# Designing a minibinder for a VapC family toxin

The target is a type II toxin-antitoxin system VapC family toxin from Azospirillum.

Target sequence: MTTFFDTNALIYLLDKQSPYHASSMNELQKCKAMGPVVVCDMVYCEFSVGMESKEAVDAAISAYAFERFRGSDEALVRAGAAFRRYKDFVREERRKQNAPPVSEEERRKVLPDFIVGAIAEAEECPLVTRDKTHYEKWFAVLKLILLQKSC

Starting binder sequence: NLDERFEGMDLDELIEALRELAERNPDDPDARKVYDFFSDAAELNGGRLSDKQMDAARKALRALSRR

A model of the two together, with the target as the first chain:
Amino acid sequence: MTTFFDTNALIYLLDKQSPYHASSMNELQKCKAMGPVVVCDMVYCEFSVGMESKEAVDAAISAYAFERFRGSDEALVRAGAAFRRYKDFVREERRKQNAPPVSEEERRKVLPDFIVGAIAEAEECPLVTRDKTHYEKWFAVLKLILLQKSC
Amino acid sequence: NLDERFEGMDLDELIEALRELAERNPDDPDARKVYDFFSDAAELNGGRLSDKQMDAARKALRALSRR
């Protein structure tokens, strides 16, 4: 069974100071016993923000034996459709509260989560994450593996 | 020949080479991160890396040695 890691789950593997580090390491070991562990292109991109070079990014991915996973066109269209439903939902909720609309910039901050969630859902694979907020409501059949705080 | 030398290294030699590279280049944050990645991954796997992970360590050592 293939398992996806989101960007924060990957970062916690590399950050011994994170309260999620031990949980992320434990989930990596459990998931690798069951099959490949993968990161999609969106996760690769977001992870690269904290690195100085492609060589460092590739080293991190390879050292932990992650595989790269290229999302399908179908998955990306699914992400777009889910994000459109999210935007419509947020617009209606703010209208009901008589609040100003959320800016397009603010809405687009969550688009990467929709891409990651849609790819994992389309492959019928679980996703390791710290935060279910943008996955649970919008990807009904996506199985989530939630990281736990230590102590 | 750096390529031939790196291909002949076992895990302990590769990890030590990465550590030395990081120490010689304190202003290169990638060198320290790469050492940490492979050292920690080996520790997670009971002091072993797969052939694919070993090849990745050699590739990383080669790339960082040229900088």

All structures and binding changes described here are computed predictions, not experimental observations.

## The binder's third helix and its neighbours

Problem: In trial 1, what does F38→H in the binder's third helix do?

Solution: It is expected to reduce affinity greatly. F38 rests against target A59 and A63, whereas the histidine variant has no reliable bound arrangement. These alanines offer a nonpolar surface, which probably suits a smaller, more polar ring poorly.

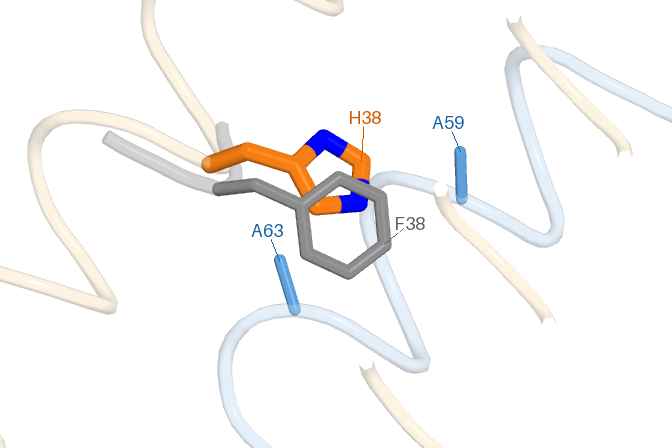
F38→H is shown beside target A59 and A63, with the old side chain gray, the new one orange and target residues blue. Dashes in these pictures mark polar contacts in a single prediction; some don't hold up in repeat predictions, and the text doesn't count them.

Problem: Trial 2 pairs P29→E with D40→E, both in the third helix. How does it compare with the starting design?

Solution: The pair is expected to reduce affinity. Binder P29 lies against target E52, but E29 makes no lasting contact, perhaps because like charges repel. Binder E40 keeps the aspartate's salt bridge to target K16, packs against that lysine and adds a hydrogen bond to target Y64. Even with these extra contacts, the pair loses overall.

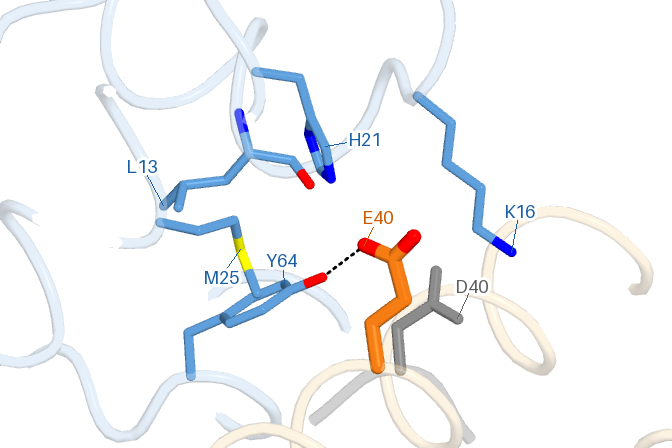
D40→E is shown with target K16, Y64 and nearby residues.

Problem: What follows from P29→H and V34→W in trial 3?

Solution: Together they are expected to reduce affinity sharply. Binder P29 touches target E52 and binder V34 sits on target A56 and A59, but the variant cannot be placed with confidence. Tryptophan may be too bulky for the valine's space, although losing the rigid proline could also matter.

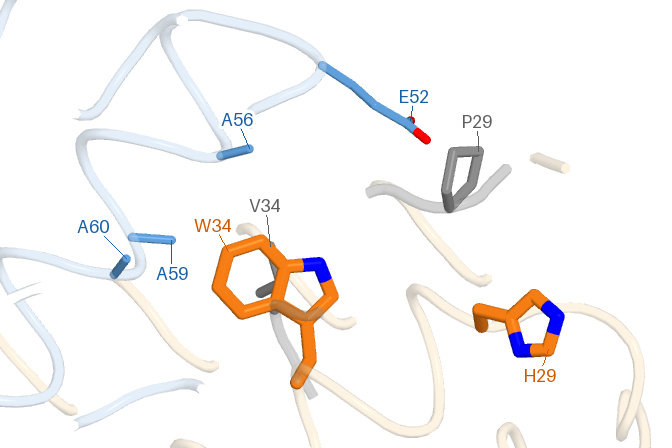
V34→W and P29→H are shown near target E52, A56, A59 and A60.

Problem: Trial 4 combines F38→M with R67→L at the binder's tail. What happens?

Solution: A large reduction in affinity is expected. No dependable complex emerges. Flexible methionine may cover target A59 and A63 less well than a flat ring, and leucine's side chain cannot make R67's hydrogen bond to target S53. Either change could be responsible.

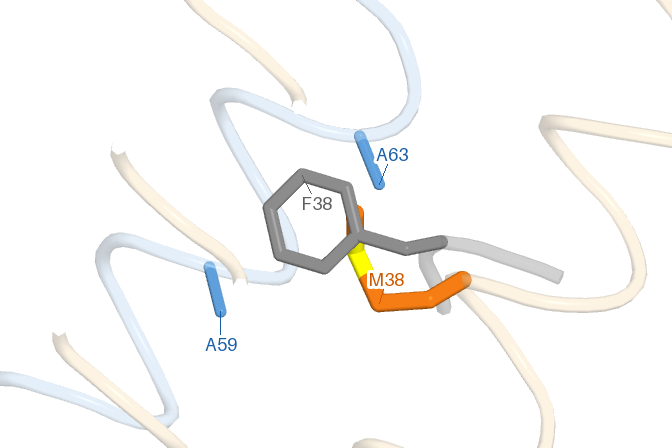
F38→M is shown beside target A59 and A63.

Problem: How does trial 5 fare with F37→I in the third helix and L64→F in the fourth?

Solution: It is expected to reduce affinity greatly. Binder F37 reaches across target L14, M51, A59 and A60, while binder L64 has no stable contact. The variant's placement is uncertain. Shorter, branched isoleucine may fail to span this hydrophobic patch, but the trial does not separate the mutations.

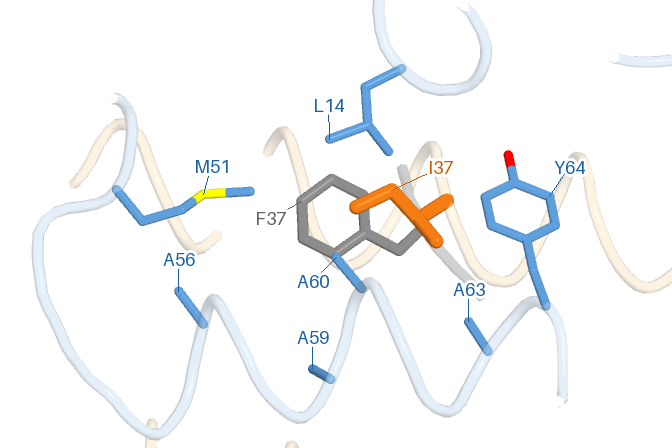
F37→I is shown among target residues including L14, M51, A59 and A60.

Problem: What is the effect of P29→Y with F37→K in trial 6?

Solution: This combination is expected to reduce affinity severely, and it has no trustworthy binding geometry. Lysine would bring a charge into the nonpolar site that F37 fills, a plausible cost. Tyrosine also replaces the proline lying against target E52, so the cause remains open.

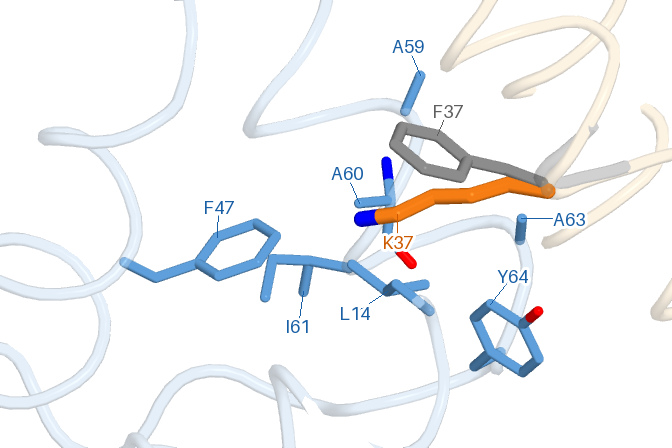
F37→K, with the variant laid onto the earlier design's pose, is shown near target L14, A59, A60 and Y64.

Problem: Trial 7 makes F38→Y and A41→V, one helical turn apart. What results?

Solution: The expected reduction in affinity is large. Binder F38 and A41 both touch target A63, with A41 also meeting target Y64, and the variant finds no convincing fit. An added hydroxyl and a branched side chain both take up room, so either might crowd this surface.

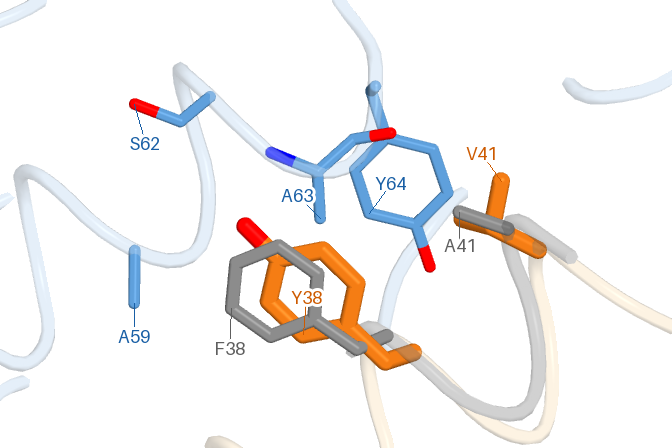
F38→Y and A41→V are shown with target A59, S62, A63 and Y64.

Problem: What does F38→I do alone in trial 8?

Solution: It is expected to reduce affinity greatly. The ring's packing on target A59 and A63 gives way to an uncertain placement. Isoleucine is strongly hydrophobic, so this position appears to need phenylalanine's size and shape as well as its nonpolar character. The starting design remains the running best.

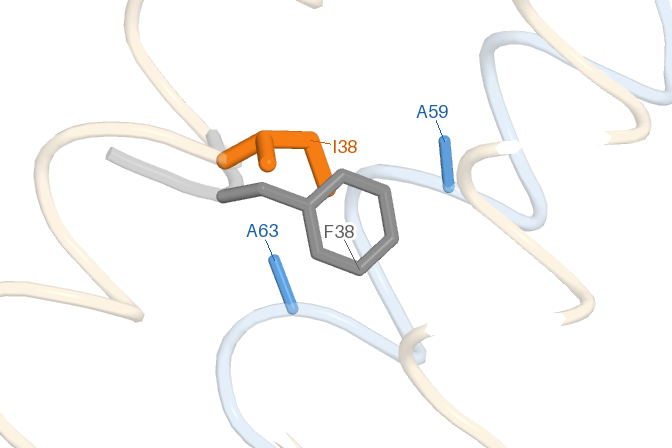
F38→I is shown beside target A59 and A63.

## The target loop around E52 and S53

Problem: Trial 9 makes D30→E near the start of the third helix. What does one extra methylene do?

Solution: It is expected to enhance affinity. Like aspartate, glutamate hydrogen-bonds to the backbone of target E52 and S53, makes a further hydrogen bond to S53, and packs against target E52 and A56. It also adds packing against S53. The longer side chain may seat the same carboxylate more comfortably in this loop. D30→E is carried forward in the new running best.

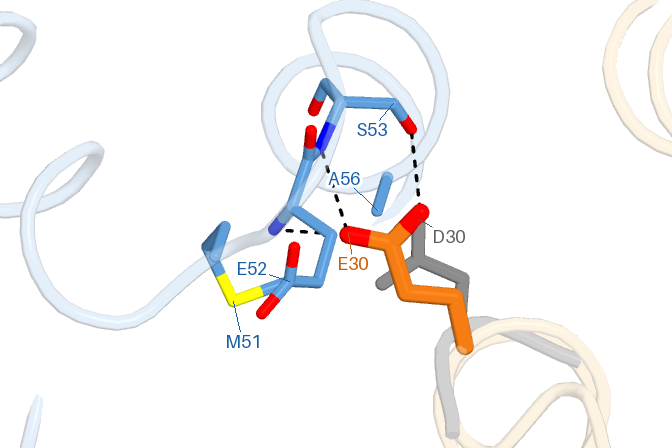
D30→E is shown with target M51, E52, S53 and A56.

## The flanks of the interface

Problem: In trial 10, how do L44→M, late in the third helix, and A63→I, in the fourth, affect the running best?

Solution: Affinity is expected to stay about the same. Binder M44 keeps leucine's packing on target M25, Q29 and Y64 and its backbone hydrogen bond to Q29, and also reaches target L28. Binder I63 touches target E55 just as alanine does, while binder V34 loses contact with target A56. The extra bulk brings no net benefit, and neither mutation is kept.

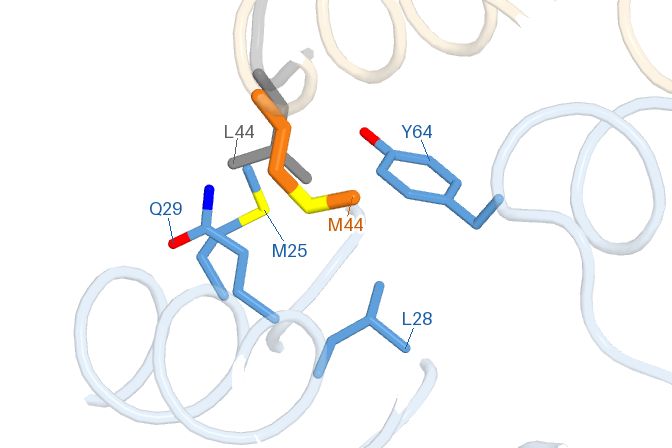
L44→M is shown with target M25, L28, Q29 and Y64.

Problem: What comes of N45→E, in the third helix, together with L64→F in trial 11?

Solution: The pair is expected to enhance affinity. Neither original residue holds a steady contact. Now binder E45 forms a salt bridge with target K32, binder F64 packs on target E55 and A56, and binder R67 regains its hydrogen bond to target S53.

Charge pairing and added surface coverage could both help, so neither gets sole credit. The presence of L64→F here makes F37→I the likelier cause of the loss in trial 5. Both mutations join E30 in the running best.

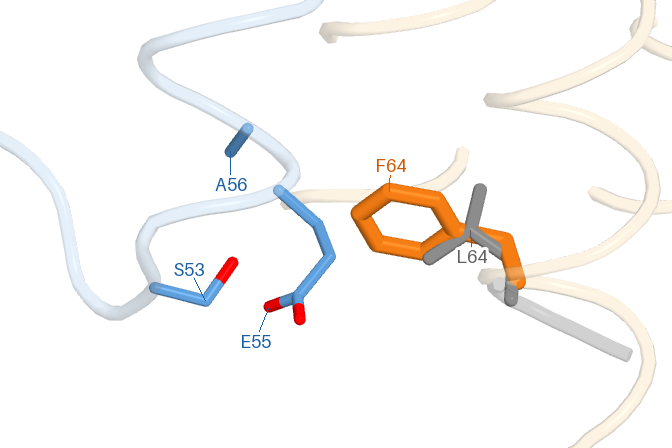
L64→F is shown near target S53, E55 and A56.

## Along the third helix

Problem: Trial 12 introduces K33→V and F38→M. How does the running best respond?

Solution: The mutations are expected to reduce affinity sharply, leaving no reliable complex. Binder K33 only grazes target G50 and M51, whereas F38 packs on target A59 and A63. Given trials 1 and 8, losing the phenylalanine is the stronger suspect, though the valine may contribute.

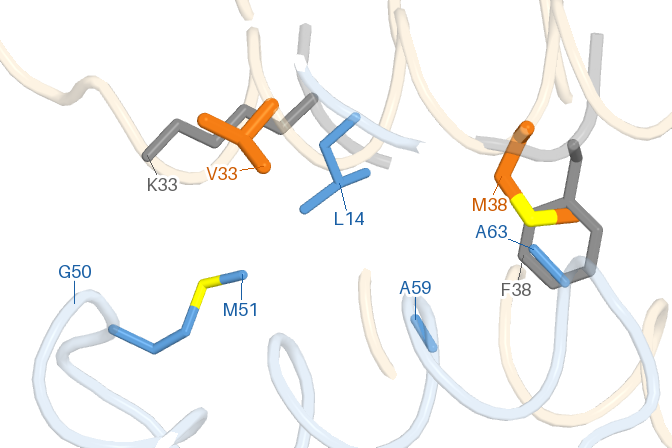
F38→M and K33→V are shown with target G50, M51, A59 and A63.

Problem: What does E30→Q do in trial 13?

Solution: It is expected to reduce affinity greatly. Glutamine packs on target M51 and E52 but loses glutamate's hydrogen bonds to the loop. Binder R67 also loses its bond to target S53, and binder D28 comes close to the like-charged target E52. Since glutamine is nearly glutamate's size, the loop seems to need a carboxylate, a strong acceptor for backbone NH groups that both aspartate and glutamate supply.

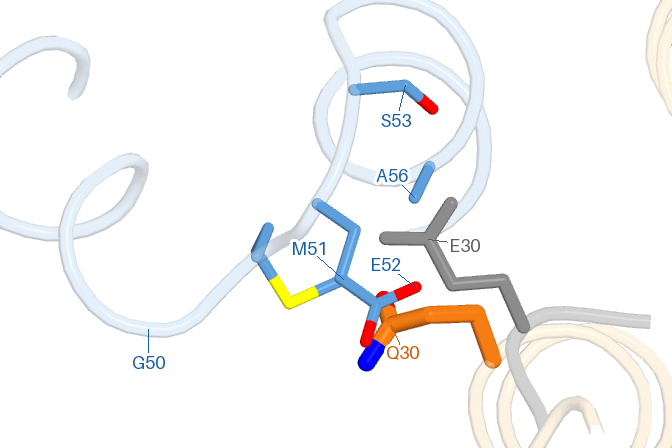
E30→Q is shown with target G50, M51, E52, S53 and A56.

Problem: Trial 14 adds a hydroxyl through F37→Y. What is the outcome?

Solution: Little change in affinity is expected. Tyrosine keeps the packing on target L14, M51 and A60 but loses target A59. Alongside the isoleucine and lysine variants, which each carry a second mutation, this suggests that the site favors an aromatic ring. The running best keeps F37.

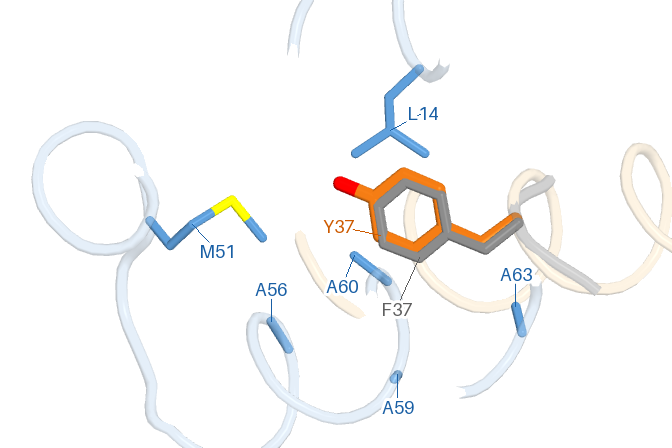
F37→Y is shown among target residues including L14, M51, A59 and A60.

Problem: How do E30→T and F38→L fare together in trial 15?

Solution: They are expected to reduce affinity drastically, and the binder has no well-defined placement. Threonine lacks the reach and charge that E30 brings to the loop at target E52 and S53. Leucine lacks the ring that covers target A59 and A63. Either loss might be enough.

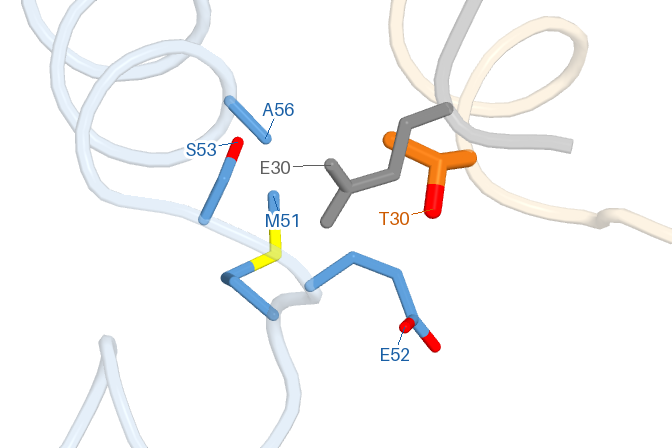
E30→T is shown with target M51, E52, S53 and A56.

Problem: Trial 16 removes a side chain with L44→G. What follows?

Solution: Affinity is expected to remain roughly unchanged. Leucine's packing on target M25, Q29 and Y64 disappears, and glycine makes a backbone hydrogen bond to Q29. Binder E43 gains a salt bridge with target K16, while binder F37 loses target A59. These changes may balance, or this side chain may simply matter little. The running best keeps L44.

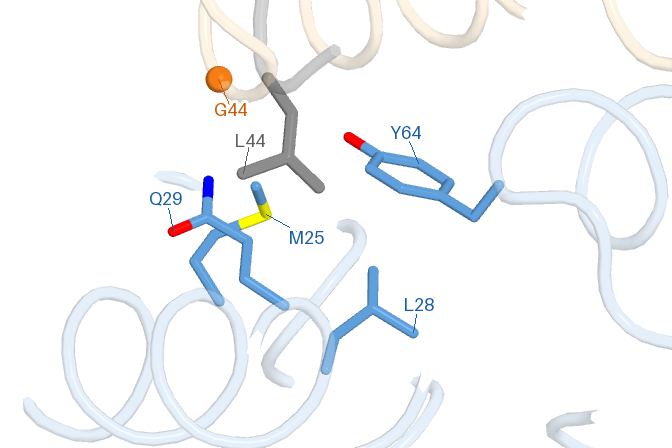
L44→G is shown with target M25, L28, Q29 and Y64.

## What this target wants from a binder

The best design overall comes from trial 11 and carries D30→E, N45→E and L64→F. It has a confidently modelled interface and is expected to enhance affinity greatly over the starting design.

Final binder sequence: NLDERFEGMDLDELIEALRELAERNPDDPEARKVYDFFSDAAELEGGRLSDKQMDAARKALRAFSRR

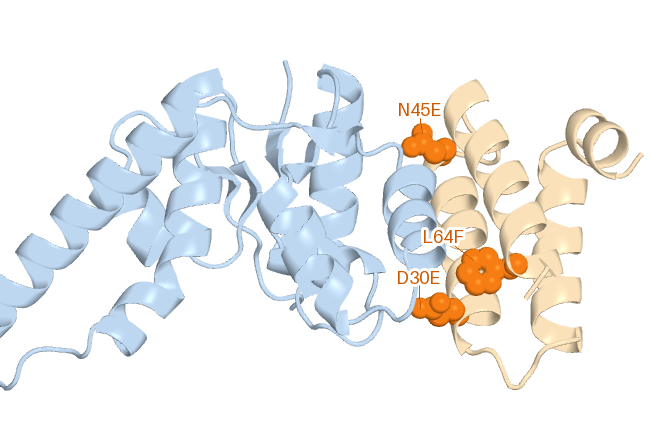
The whole final complex is shown with the target pale blue, the binder pale orange and the side chains that differ from the start as orange spheres.

The predictions favor two aromatic residues on the target's nonpolar helical face. Binder position 37 covers target L14, M51, A59 and A60 and accepts phenylalanine or tyrosine. Position 38 covers target A59 and A63 and appears to need phenylalanine. Beside them, position 30 wants a carboxylate, preferably glutamate, to hold the loop at target E52 and S53.

Around this core, the predictions favor E45 opposite target K32 together with F64 against target E55 and A56. The best design also retains D40's salt bridge to target K16 and R67's hydrogen bond to target S53. Binder positions 44 and 63 appear tolerant, with no gain from the replacements tried.

The changes to avoid, according to the predictions, are replacing F38 and removing the charge at position 30. Nonaromatic residues at 37, bulkier residues at 34 or 41, and replacements for P29 also look risky, although that evidence comes only from paired mutations.